Designing a minibinder against bacterial ribosome hibernation promoting factor

Target sequence: MNIQVEARHMQITDAIRDYAREKALKLERYYDRIITTEVLMDLDGGTPLVEVIVNASHNVTFIGKHRGEDMYGCIDNAMHKVAEQIRRHKDRIRDHKGPDHEAQSEAAMPPDEQLDGDE

Starting binder sequence: MKELVKEIIELLKELMKIVKDEELMRMVKSYYVQMRSVQKHNKYDEYTEEELEKIKEFFEELLKKVQ

Predicted complex (target, then binder):
Amino acid sequence: MNIQVEARHMQITDAIRDYAREKALKLERYYDRIITTEVLMDLDGGTPLVEVIVNASHNVTFIGKHRGEDMYGCIDNAMHKVAEQIRRHKDRIRDHKGPDHEAQSEAAMPPDEQLDGDE
Amino acid sequence: MKELVKEIIELLKELMKIVKDEELMRMVKSYYVQMRSVQKHNKYDEYTEEELEKIKEFFEELLKKVQ
């Protein structure tokens, strides 16, 4: 399990670091092919910016980026964007033969909700 | 804990008025946005009182040095 949280041009508290790590852990439970997750935090002119970079097996990468809210909001939104990309990727792998099989992806959850690997 | 976060924010506001060093100002602003985010999302339980007291002491000391 390789989760790295970095800050550029800013210092972050342990609380923010732990929050990002907790969200990344939930994402890894959601998709077991994740190899690394990197969360990059920055301030651009005083405006929070968070980028989440997920590398998965078979050279697949997911990137979520969000700017313009507060730190917790940026983390949540960046994670949500990654989760949506993962959900779409899982749908592509499953070979869509008909609409009824799309319901099998309903376990996809926003980053601001708890993801459980035992779902 | 709400009171500690409020006190830290007030310290950071004062520092933003007087700090001239670019690197120090960036640090002050970074803590400001983080503490404001705690208020906005009601994330006080993500911190211990000990953590907030250490943050407060750090910026109180910084304020003394730059005045």
């Amino acid at each position: 399990m390789n989760i790295q949280v970095e800050a550029r041009h800013m210092q972050i508290t342990d609380a923010i670091r732990d929050y990002a790590r907790e969200k990344a852990l939930k994402l890894e439970r959601y998709y077991d092919r994740i190899i690394t997750t990197e969360v990059l935090m920055d301030l651009d002119g005083g405006t929070p910016l968070v980028e989440v970079i997920v590398n998965a097996s078979h050279n697949v990468t997911f990137i979520g980026k969000h700017r313009g809210e507060d730190m917790y909001g940026c983390i949540d939104n960046a994670m949500h964007k990654v989760a949506e990309q993962i959900r779409r990727h899982k749908d592509r792998i499953r070979d869509h033969k008909g609409p009824d099989h799309e319901a099998q992806s309903e376990a996809a959850m926003p980053p601001d909700e708890q993801l459980d690997g035992d779902e | 804990m709400k009171e500690l976060v409020k006190e830290i924010i007030e310290l950071l506001k004062e520092l933003m008025k007087i700090v001239k060093d670019e690197e120090l100002m960036r640090m002050v602003k970074s803590y400001y946005v983080q503490m404001r985010s705690v208020q906005k999302h009601n994330k006080y339980d993500e911190y211990t009182e000990e953590e907030l007291e250490k943050i407060k002491e750090f910026f109180e000391e910084l304020l003394k040095k730059v005045q």

Every structure and binding outcome described here is a computed prediction, and none comes from a measurement.

1. Mutating the binder from M to T at position 27 and H to W at position 41 is predicted to weaken binding. In the starting design, both sit on the second helix: M27 rests against target Q11, and H41 hydrogen bonds to target D70 while lying against Y72. The variant has no reliable pose, so its contacts cannot be compared. The starting design remains the parent sequence.

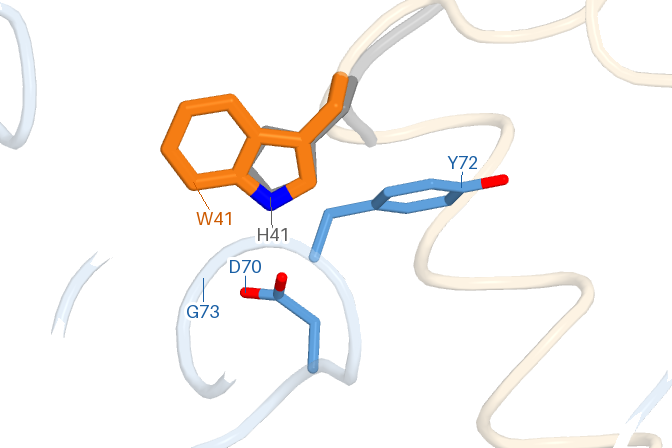
H to W at position 41 near target D70, Y72 and G73, with the old side chain gray, the new one orange and target residues blue. The close-ups each come from a single predicted structure, whose polar contacts are dashed; the text counts only contacts that most of the models share.

2. With M to T at position 27, H to R at 41 and E to R at 46, the modelled interface improves. T27 adds a hydrogen bond to target Q11, and R41 forms a salt bridge with D70. In the following loop, E46 only grazed the target, whereas R46 meets target Y19 and pairs with E22. Positive charge plausibly suits these acidic neighbors, and the presence of T27 here suggests W41 was the earlier liability. This variant becomes the parent sequence.

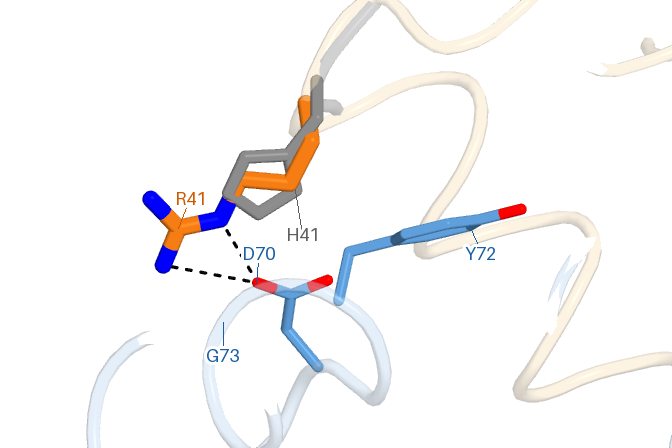
H to R at position 41, beside target D70, Y72 and G73.

3. Q to W at position 34, together with S to A at 37, is strongly disfavored by the calculation. Binder Q34 hydrogen bonds to the target backbone at Q11 and T13, while S37 bonds to D70 and the backbone of M71 and Y72. No dependable pose emerges. Bulky W cannot mimic an amide and A lacks a hydroxyl, so either could be responsible, and neither is kept.

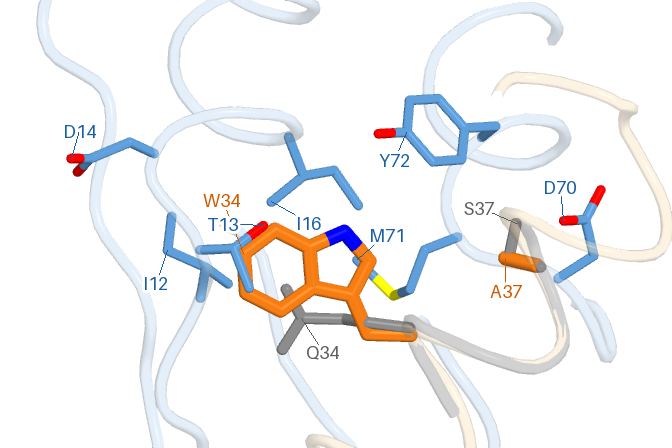
Q to W at 34 and S to A at 37, laid onto the parent's pose near target I12, T13, D70 and Y72.

4. The next variant combines S to G at position 30 with S to A at 37, and is predicted to weaken binding greatly. Binder S30 had nestled against target M10 and Q11, hydrogen bonding to the Q11 backbone. Both mutations remove a hydroxyl, and G also tends to destabilize helices. Their effects cannot be separated, and the placement is uncertain. Both serines stay.

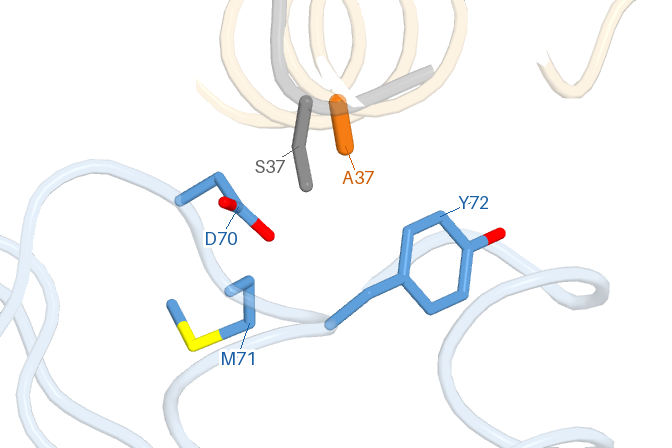
S to A at position 37, with target D70, M71 and Y72.

5. R to H at position 46 and Y to F at 47 are jointly favored by the calculation. In this binder loop, H46 gives up the salt bridge to target E22 but keeps touching Y19 and gains a hydrogen bond to Y72. F47 still covers target T13 and A15 without the hydrogen bond to T13, suggesting that the ring matters more than the hydroxyl. Both enter the parent sequence.

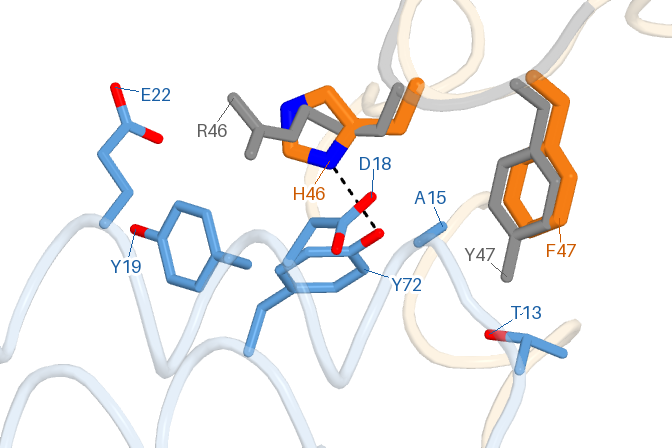
R to H at 46 and Y to F at 47, among target T13, A15, Y19, E22 and Y72.

6. On changing S to I at position 37 and F to V at 47, the modelled interface deteriorates sharply. The binder has no convincing placement. Branched I37 may crowd target D70 and M71, while V47 may be too short to cover T13 and A15. The parent sequence is unchanged.

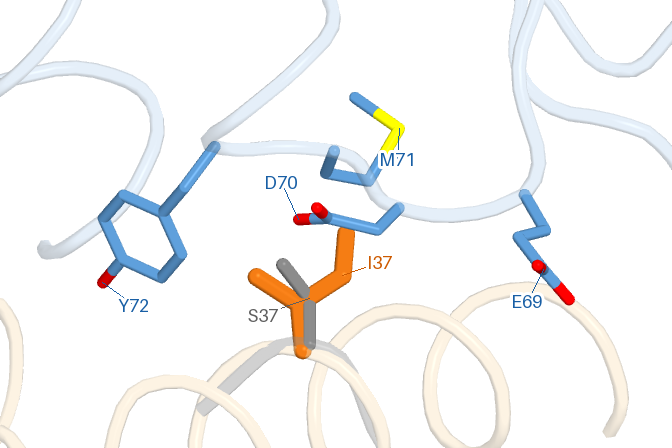
S to I at position 37, overlaid on the parent's pose near target D70, M71 and Y72.

7. I to M at position 55 is predicted to strengthen binding. This residue lies on the binder's third helix and has no persistent contact with the target before or after, so the contacts do not explain the gain. M55 is carried forward.

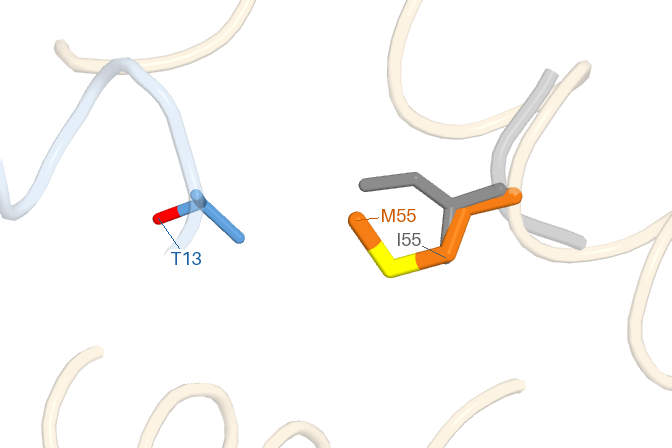
I to M at position 55, shown with target T13.

8. The calculation favors K to L at position 29 combined with N to K at 42. On the second helix, K29 only brushed target L43, whereas L29 packs against it, a natural hydrophobic pairing. Loop position 42 stays clear of the target. Binder K40 gains a salt bridge to D70, although S37 loses its hydrogen bonds to D70 and Y72. Both mutations are kept, with their separate contributions unknown.

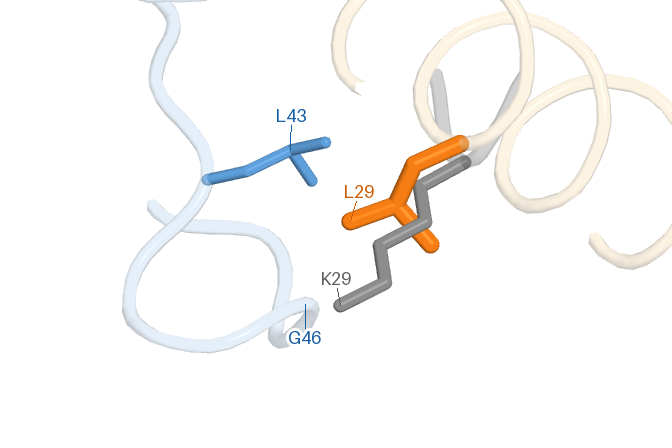
K to L at position 29, next to target L43 and G46.

9. K to G at position 42 with H to R at 46 is predicted to weaken binding. R46 trades the hydrogen bond to target Y72 for the salt bridge to E22. Binder S37 recovers its hydrogen bonds, but V33 loses contact with target M71, and R41 with Y72. G42 makes no lasting contact and might loosen the loop. Neither mutation is adopted.

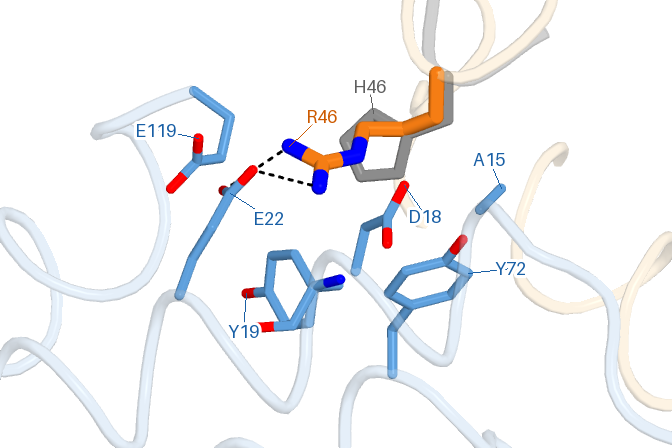
H to R at position 46, near target Y19, E22 and Y72.

10. Alone, S to W at position 37 is heavily disfavored by the calculation. S37 sits against target D70 and Y72 and hydrogen bonds to the M71 backbone, while the variant finds no trustworthy pose. The site probably has too little room for so large a ring. S37 is retained.

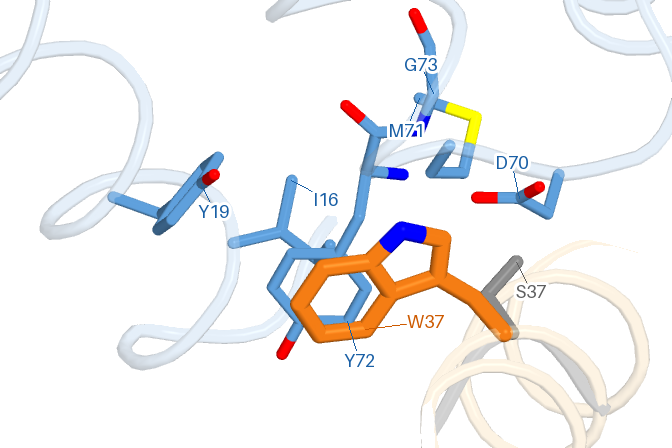
S to W at position 37, superimposed on the parent's pose among target I16, D70, M71 and Y72.

11. The modelled interface deteriorates markedly with L to A at position 29 and R to W at 41. A29 scarcely reaches target L43. W41 still lies against target D70 and Y72, but offers D70 a neutral hydrogen bond in place of a salt bridge. Lost packing and lost charge may both contribute, and the parent sequence stands.

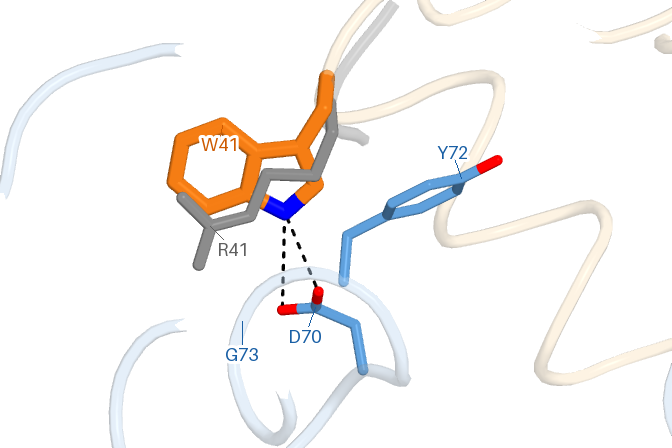
R to W at position 41, with target D70, Y72 and G73.

12. A variant with L to M at position 29 and R to L at 41 is predicted to weaken binding severely. Its pose is unresolved. M29 remains hydrophobic, as would suit target L43, whereas L41 cannot pair with D70, making it the likelier culprit. Both are discarded.

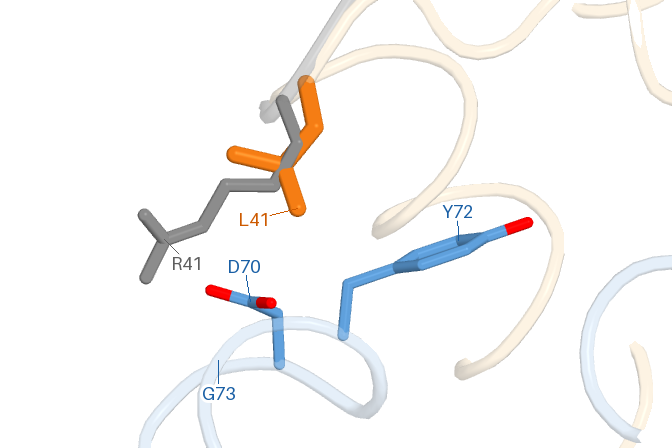
R to L at position 41, beside target D70, Y72 and G73.

13. When K to L at position 43 accompanies H to R at 46, the modelled interface improves. Binder L43 takes over the contact with target Y72, giving that ring a nonpolar neighbor. R46 again pairs with target E22, R41 gains a salt bridge to D76, and S37 regains its bonds to D70 and Y72 while losing that to M71. Since R46 also appeared in the disfavored variant 9, the accompanying mutation seems to matter. This becomes the parent sequence.

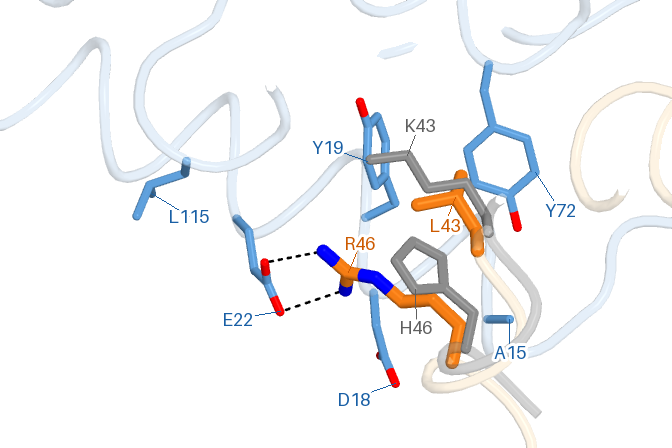
H to R at 46 and K to L at 43, near target Y19, E22 and Y72.

14. Together, Q to E at position 34, S to D at 37 and K to Q at 42 are strongly disfavored by the calculation. No credible pose results. Charged E34 could not donate hydrogen bonds to the target backbone as Q34 does, and D37 would place negative charge beside target D70. Either might explain the loss, and none of the mutations is kept.

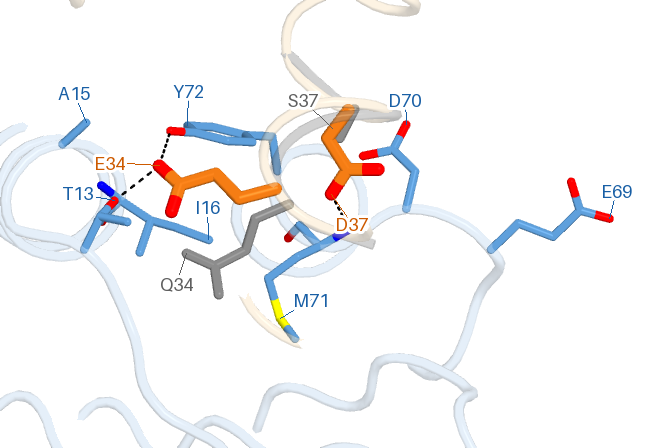
Q to E at 34 and S to D at 37, with target T13, I16, D70 and Y72.

15. R to I at position 41 is predicted to weaken binding substantially. R41 lies along target Y72 and forms salt bridges with D70 and D76, whereas the variant cannot be placed with confidence. This lone mutation supports the inference that the site needs a long, positively charged side chain more than a hydrophobic one. R41 stays.

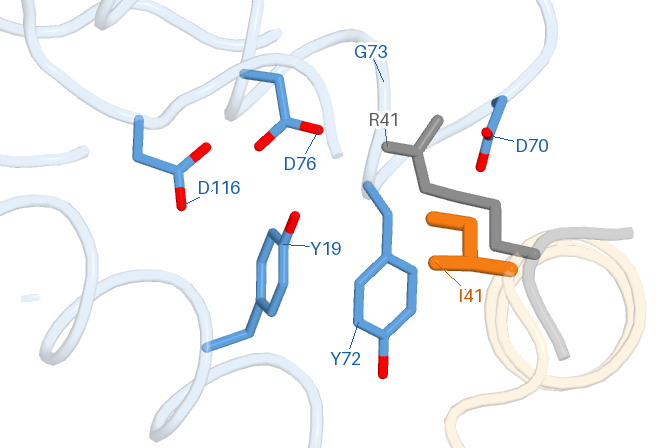
R to I at position 41, near target D70, Y72 and D76.

16. With V to I at position 33 and K to W at 40, the modelled interface deteriorates greatly. On the second helix, I33 keeps the contact with target L43 but loses P48. W40 rests against target D70 without the salt bridge that K40 made. Either poorer fit or lost charge could account for this, and the parent sequence is retained.

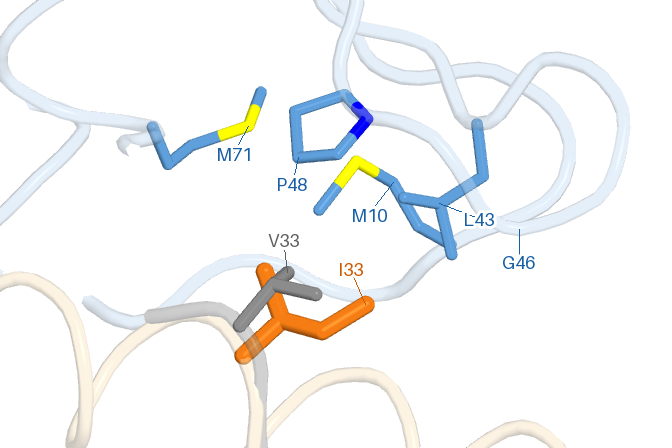
V to I at position 33, among target M10, L43, P48 and M71.

The best design overall is variant 13, which is predicted to bind far better than the starting design and has a confidently modelled interface.

Final binder sequence: MKELVKEIIELLKELMKIVKDEELMRTVLSYYVQMRSVQKRKLYDRFTEEELEKMKEFFEELLKKVQ

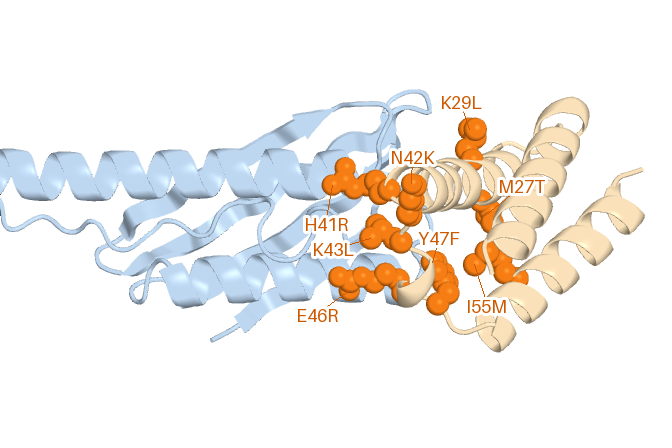
The whole final complex, with the target pale blue, the binder pale orange and side chains that differ from the start as orange spheres.

The predictions favor a binder whose second helix carries the interface. It offers polar T27, S30 and Q34 to the target's Q11–T13 loop, compact V33 to target L43 and P48, and small, polar S37 to the D70–Y72 stretch. Positive charge is favored toward the target's acidic residues, with K40 and R41 facing D70 and R41 also reaching D76. In the binder's loop, L43 against target Y72 and aromatic F47 against A15 supply nonpolar contact, while either R or H can serve at 46 beside Y19. L29 and M55 also belong to favored variants, though neither has an established contact in the final complex.

The clearest things to avoid are a bulky residue at 37 and a hydrophobic replacement for R41. The predictions also disfavor removing the serine hydroxyls, replacing Q34 or K40, and adding negative charge near target D70, although these were tested only alongside other mutations.